# Mutating a minibinder against superoxide dismutase

The most distinctive residue at this site on superoxide dismutase is a phenylalanine that sits in a surface loop, offering its ring to a binder. Nearby lie a short helix carrying a glutamate and a tyrosine, and a stretch rich in arginine and histidine.

Target sequence: MAYELPELPYDYDALEPHIDAETLRIHHDQHHRRYANDLNEVLADYPGLANHSIEALLWNLDRVPEEIYPLARFYGGGCANHQLFWKVMAPALAAADAPTGALADAIDEAFGGLDAFVEAFTDAALSVFGSGWAFLTTDEEGTLRIEATANNDNPLTDGRGALFVLDCWEHAYYLSYRHRRDEYVEAWWNVLDWATADDRYDRIPESIERFERERH

Starting binder: MIKFEDEEFDEILEEFKEFGDSGFLEKYKEFVKKSDKKGVNKLLFSDEFEEFLLSYFKSKGVPEEDEAELYIEYSHFFYSAFEYYVANQ

Backbone model:
């Protein structure tokens, strides 16, 4: 079985003016597609590994043969990170603008409130050195962390679930924002759908159980 | 994304040095000497860096429609070169 490029959940211009349509089209149709194609090429001689979700592959990355591990990590992370990136965004008028319920309580406990969290997450995104990603993650116990990762690394490889991610690679923002990643991050908050983050937080224990069952 | 080979780092930095903007390159080299990752990151986010690269592209006759892709490539070059030089000093 091969990993496929998932459909965007919205039209190319749906995130305007915060993420321009040309960036979204290139990012999804070319960059994400390349990661999926390259991952399938790496796994061509290991068809059993391609029978699992991308999340399960990363959750169990320590089971991947050593000779393909670096490429599976890089291309697999690229696939998972982009898949999550699309999923957690929505048009600004449709995006929930704040967390609720258990996630809101967890943010208050871990960071002292939404404003403090936004500041800390923004700082992490700006700290990414060149190519990388910024995540909000949780462990099995519901403890939240902000994680900045290099290249395409994904928290699933360390046993943590991701609630959302921000792509900090320059291809994600340069056409509209040039070198000003801070303006990109500021705009991106308008399209982050907190309702999706709430749902993901509530479902992390179930997701982890699924990844464990899908061991390759 | 474009990966730069180890032998390209010295050649490309020498080409920039010959272009003649020593201010940005001197700051960059000082951050490399100090392994100052935050300093380099801040420098590469600056208007000074963007102006340096765009002036360089103009001096080379780069068409305007190619500037965005080349900017991203050379920005990646300076991040990659930093990691390479810090690891090898």
């Amino acid at each position: 079985m091969a990993y496929e490029l998932p459909e965007l959940p919205y039209d190319y211009d749906a995130l305007e003016p915060h993420i321009d349509a040309e960036t979204l089209r290139i990012h999804h149709d070319q960059h994400h597609r390349r990661y999926a194609n390259d991952l399938n090429e790496v796994l061509a001689d290991y068809p059993g590994l391609a029978n699992h979700s991308i999340e399960a592959l990363l959750w169990n990355l320590d089971r991947v043969p050593e000779e393909i591990y670096p490429l599976a990590r890089f291309y697999g992370g690229g696939c998972a990170n982009h898949q999550l990136f699309w999923k957690v965004m929505a048009p600004a008028l449709a995006a929930a603008d704040a967390p609720t319920g258990a996630l809101a309580d967890a943010i208050d406990e871990a960071f002292g409130g939404l404003d403090a969290f936004v500041e800390a997450f923004t700082d992490a995104a700006l700290s990414v050195f060149g190519s990388g990603w910024a995540f909000l993650t949780t462990d099995e116990e519901g403890t939240l962390r902000i994680e900045a990762t290099a290249n395409n690394d994904n928290p699933l490889t360390d046993g943590r679930g991701a609630l959302f991610v921000l792509d900090c690679w320059e291809h994600a923002y340069y056409l509209s924002y040039r070198h000003r990643r801070d303006e990109y991050v500021e705009a991106w908050w308008n399209v982050l759908d907190w309702a999706t983050a709430d749902d993901r937080y509530d479902r992390i224990p179930e997701s982890i159980e699924r990844f464990e069952r899908e061991r390759h | 994304m474009i990966k730069f080979e180890d032998e390209e780092f010295d050649e490309i930095l020498e080409e920039f040095k010959e272009f003649g903007d020593s201010g940005f390159l001197e700051k960059y080299k000082e951050f490399v000497k100090k392994s100052d990752k935050k300093g380099v990151n801040k420098l590469l986010f600056s208007d000074e860096f963007e102006e340096f690269l765009l002036s360089y592209f103009k001096s080379k006759g780069v068409p305007e429609e190619d500037e965005a892709e080349l900017y991203i490539e050379y920005s990646h070059f300076f991040y990659s070169a930093f990691e390479y030089y810090v690891a090898n000093q």

Every structure here is computed, and each effect reflects how a predicted interface is rated, with nothing measured.

The binder has 89 residues, and every target residue mentioned is numbered above 100. Initially, the binder's helix 3 and the end of helix 5 surround that phenylalanine, Phe129. Helix 4 meets His179 and Arg180, while the earlier part of helix 5 lies against Glu170 and Tyr174. Each mutant is compared with the parent sequence, meaning the best design so far.

## K37W/F45Y

Both positions are in helix 3, where Lys37 rests against the target's Phe129 and Phe45 against Arg181. Predicted binding is weaker. The model cannot place this mutant reliably, so there are no new contacts to read. Both side chains grow, and crowding is one possible cause.

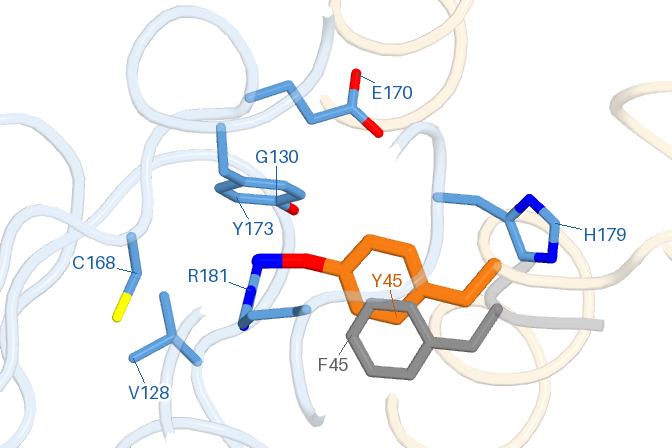
F45Y near target Tyr173, His179 and Arg181, with the old side chain in gray, the new one in orange and target residues in blue, as in all the close-ups. These views use one predicted model apiece and draw its polar contacts as dashes; the text goes by what most predictions agree on, which may be fewer bonds.

## D47T/Y71I

Asp47 in helix 4 hydrogen-bonds to the target's His179 and forms a salt bridge with Arg180. Tyr71 in helix 5 lies against Tyr174. The pair is predicted to be severely damaging, and no trustworthy binding mode emerges. Threonine has no charge to offer Arg180 and isoleucine has no ring to offer Tyr174, so either loss could be responsible.

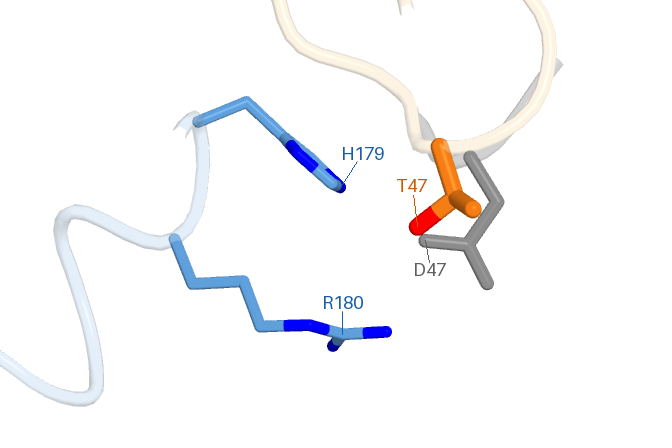
D47T, superimposed on the parent's pose, with target His179 and Arg180.

## D47L/A68L

Here leucine replaces both Asp47, the partner of His179 and Arg180, and Ala68, which touches Tyr174 from helix 5. This mutant comes out far behind in the prediction, again with uncertain placement. Leucine can make neither of the aspartate's polar interactions, and it may be too large for the alanine's space.

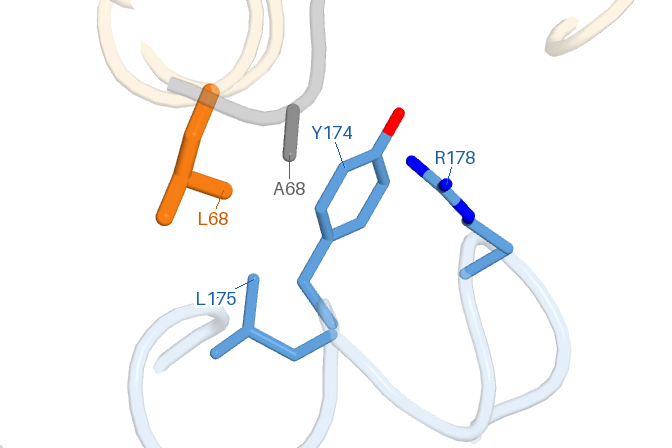
A68L beside target Tyr174, Leu175 and Arg178.

## M1G/E83D

Met1, at the binder's N-terminus, contacts the target's Trp169, and Glu83 in helix 5 contacts Phe129. Shortening both is predicted to be harmless, with no real gain either. Gly1 has no consistent partner and Asp83 only grazes Phe129, which suggests that the original contacts contribute little. The parent sequence stays as it is.

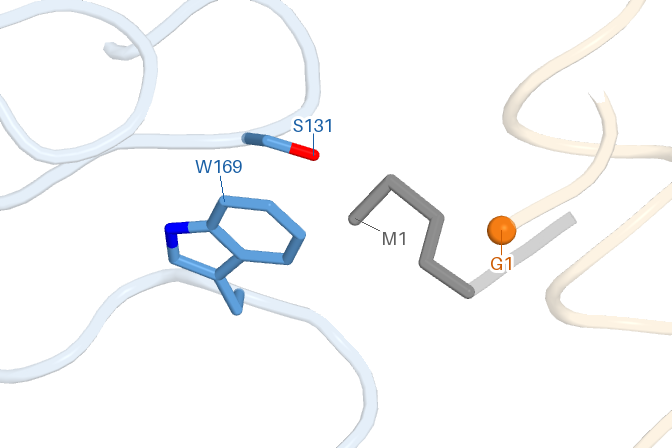
M1G with target Ser131 and Trp169.

## K37W/Y71W

Tryptophan goes in for Lys37, next to Phe129, and for Tyr71, next to Tyr174. The predicted effect is negative, and the model settles on no dependable arrangement. A bigger ring beside a target aromatic helps only if it fits, and one or both of these may not.

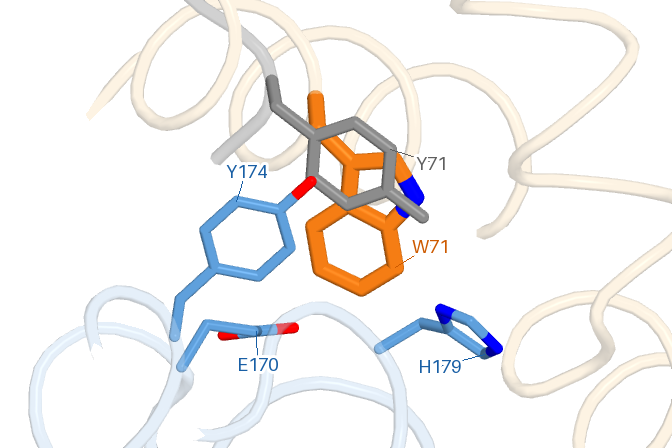
Y71W near target Glu170, Tyr174 and His179.

## F45Q/E83D

Phe45, which leans on Arg181, becomes glutamine, and Glu83 beside Phe129 becomes aspartate. Predicted binding is much stronger, and this becomes the parent sequence.

Gln45 keeps the Arg181 contact and adds a hydrogen bond to the backbone of the target's Leu126. The binder's Asn41, already bonded to that backbone, now also reaches those of Ser127 and Val128. Asp83 only brushes Phe129. An amide can satisfy exposed backbone groups as a phenyl ring cannot. Since E83D brought no gain alongside M1G, Gln45 is the likelier cause, although it is never tested alone.

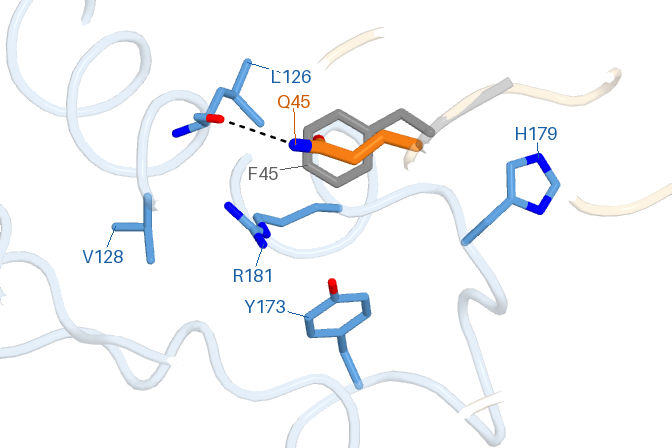
F45Q with target Leu126, Val128 and Arg181.

## N41Q/F82K

Asn41 in helix 3 bonds to the target backbone from Leu126 to Val128 and touches Phe129, which Phe82 also contacts from helix 5. Changing them is predicted to be harmful.

Gln41 keeps its contacts except for the Ser127 bond, while Lys82 finds no stable partner. Gln45 loses both Leu126 and Arg181, and a new bond from Glu50 to Tyr174 does not compensate. The longer amide may disturb the backbone network, and the lysine leaves Phe129 less covered.

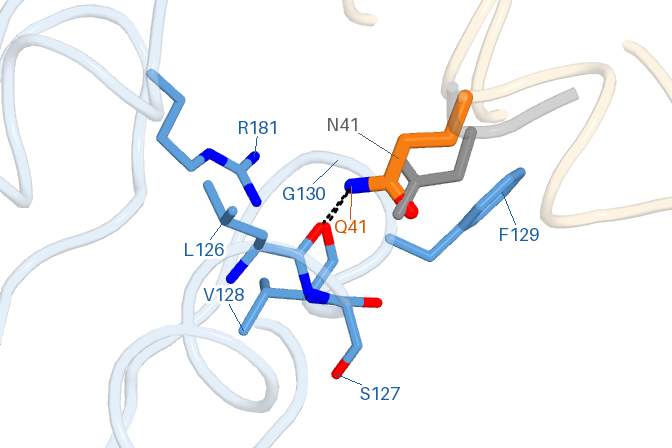
N41Q beside the target segment from Leu126 to Gly130, with Arg181.

## N41T/F82M

The same positions, with their backbone bonds and Phe129 contacts, now take threonine and methionine. The mutant comes out behind in the prediction. Met82 still reaches Phe129, but Thr41 merely rests against Ser127, without the backbone hydrogen bonds. Threonine is plausibly too short to stand in for the amide, though methionine may also be a poorer partner for the ring.

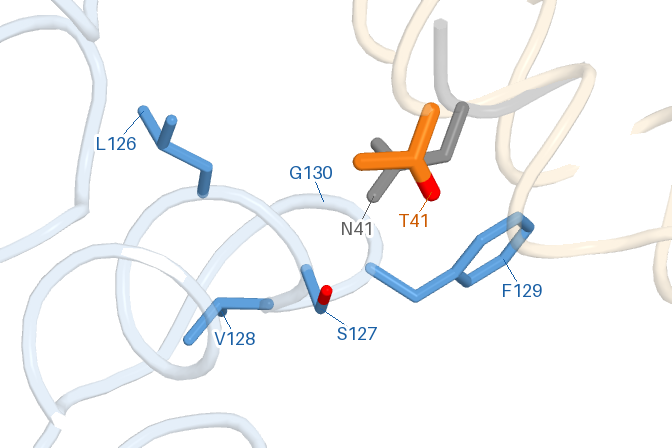
N41T with target residues Leu126 through Gly130.

## Y71V/F82I

Tyr71, against Tyr174, and Phe82, against Phe129, both give way to branched aliphatic residues. Predicted binding is weaker.

Val71 still touches Tyr174, but Ile82 has no lasting target contact. In helix 4, Phe49 gains contact with His179 and Glu50 with Tyr174, while Asp47 loses its bond to His179. The smaller side chains probably cover the target's rings less well and let the interface shift.

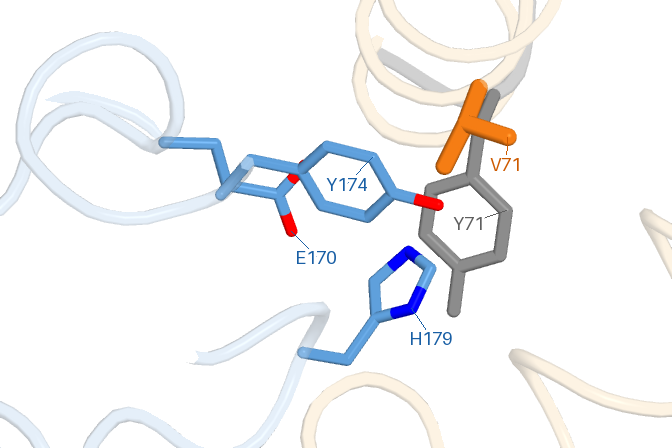
Y71V near target Glu170, Tyr174 and His179.

## I2S/E50Q

Ile2, near the N-terminus, has no regular target contact. In the current parent, Glu50 of helix 4 forms a salt bridge with Arg178, and both bonds to and rests on His179. The mutations are predicted to be tolerated, leaving the result about level, and are not kept. Ser2 stays uninvolved, and Gln50 retains the His179 interactions without the salt bridge. A negative charge at 50 therefore seems dispensable.

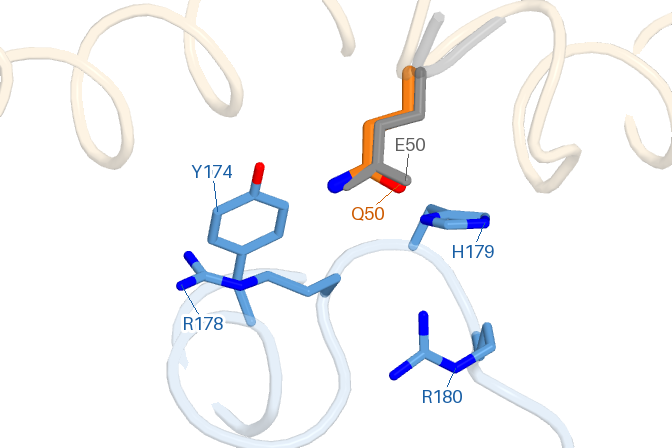
E50Q with target Tyr174, Arg178, His179 and Arg180.

## K37M/A68I

Lys37 on Phe129 and Ala68 on Tyr174 both become more hydrophobic. The predicted effect is strongly negative. Met37 and Ile68 keep the same partners, and the only loss is the contact between the binder's Ile72 and Glu170. That hardly explains so large a drop. Extra bulk at 68 might push helix 5 outward, which would also fit the A68L mutant, but Met37 could share the blame.

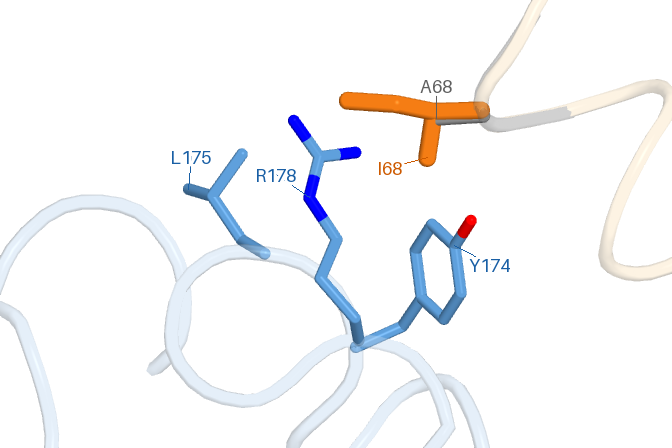
A68I beside target Tyr174, Leu175 and Arg178.

## V40S/E50R

Val40 in helix 3 sits against Phe129, and Glu50 engages Arg178 and His179. This combination is predicted to be very damaging, and the model has no reliable placement for it. Serine removes nonpolar surface from beside the ring, while arginine brings positive charge toward Arg178 and Arg180. Either could be costly.

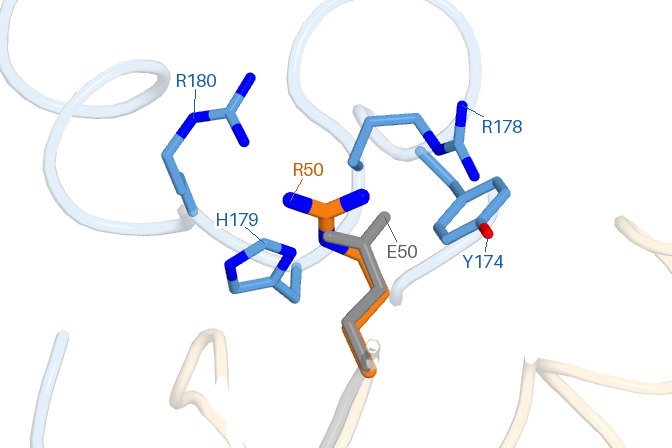
E50R, superimposed on the parent's pose, with target Tyr174, Arg178, His179 and Arg180.

## M1G/E50Y

Met1 has no consistent target contact in this parent, and Glu50 has its polar links to Arg178 and His179. The pair is predicted to be advantageous and becomes the new parent sequence.

Gly1 just skims Trp169. Tyr50 gives up the salt bridge and hydrogen bond, and lies against both Arg178 and His179 instead. A flat ring suits the flat ends of arginine and histidine, which may explain the gain. The earlier neutral mutant containing M1G points the same way, though it had a different background.

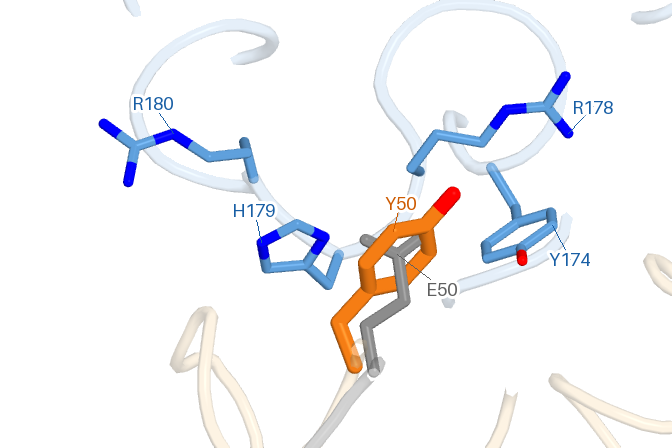
E50Y with target Tyr174, Arg178, His179 and Arg180.

## Q45I/Y50I

Isoleucine replaces Gln45, which bonds to the Leu126 backbone and touches Arg181, and Tyr50, which covers Arg178 and His179. Predicted binding is much weaker, with no credible pose to inspect. Isoleucine offers neither a hydrogen-bonding side chain nor a flat face, so hydrophobicity alone appears insufficient for this pair of positions.

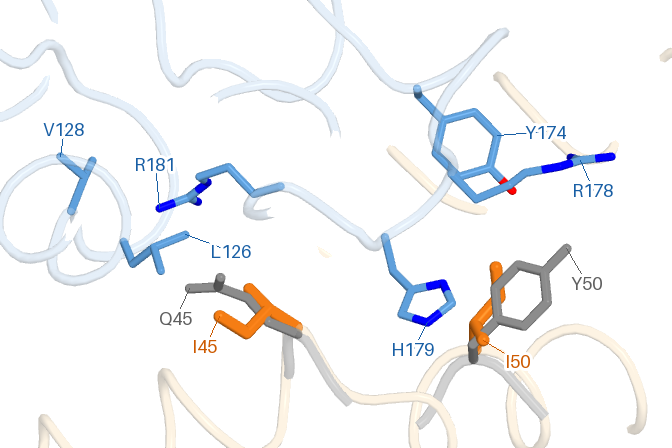
Q45I and Y50I with target Leu126, Arg178, His179 and Arg181.

## Q45H/Y50A

Gln45, the partner of Leu126 and Arg181, now becomes histidine, and Tyr50, on Arg178 and His179, becomes alanine. The mutant comes out behind in the prediction. His45 keeps Arg181 but bonds to the target's Tyr173 in place of the Leu126 backbone. Ala50 touches only His179. The redirected bond, the lost Arg178 contact or both could account for the decline.

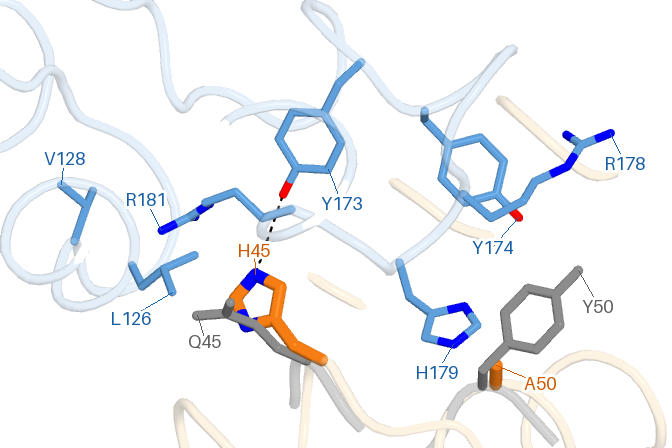
Q45H and Y50A with target Leu126, Tyr173, Arg178, His179 and Arg181.

## S46L/D47E

Ser46, in the loop before helix 4, lightly touches His179, and Asp47 holds His179 and Arg180. These mutations are predicted to be very harmful, and the binder's position becomes uncertain. Glutamate preserves the charge, so its extra length may spoil the geometry, or leucine may not fit the tight turn.

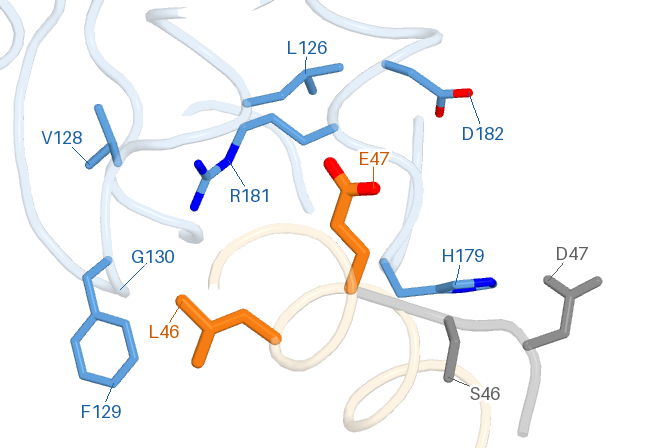
S46L and D47E, superimposed on the parent's pose, near target His179, Arg181 and Asp182.

## The design with M1G/F45Q/E50Y/E83D

The best design overall carries these mutations from the two accepted mutants. It comes out far ahead of the starting binder in the prediction, and its interface is modelled with confidence.

Final binder: GIKFEDEEFDEILEEFKEFGDSGFLEKYKEFVKKSDKKGVNKLLQSDEFYEFLLSYFKSKGVPEEDEAELYIEYSHFFYSAFDYYVANQ

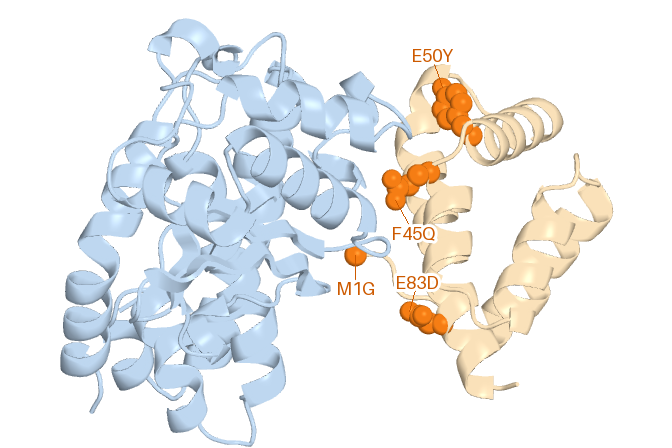
The final complex, with the target in pale blue, the binder in pale orange and the side chains that differ from the start as orange spheres.

## What this target wants from a binder

Every mutant changes two positions, so preferences for individual residues are inferences. The predictions favor enclosing the target's Phe129 with the binder's Lys37, Val40, Asn41, Tyr79 and Phe82. Along the neighboring backbone from Leu126 to Val128, they favor amides of the right reach: asparagine at 41 and glutamine at 45.

At the target's basic stretch, the preferred arrangement is a short aspartate at 47 for His179 and Arg180, with tyrosine at 50 lying on Arg178 and His179. Against Tyr174 and Glu170, it is a small Ala68, an aromatic Tyr71, a nonpolar Ile72 and a hydrogen-bonding Ser75. Positions 1, 2 and 83 appear forgiving.

The predictions argue against replacing Asp47, enlarging Ala68, putting tryptophan at 37, giving up the rings at 71 and 82, or aiming positive charge at the target's arginines. Added hydrophobic bulk is no general remedy here, and the favored designs match each side chain's length and shape to its partner.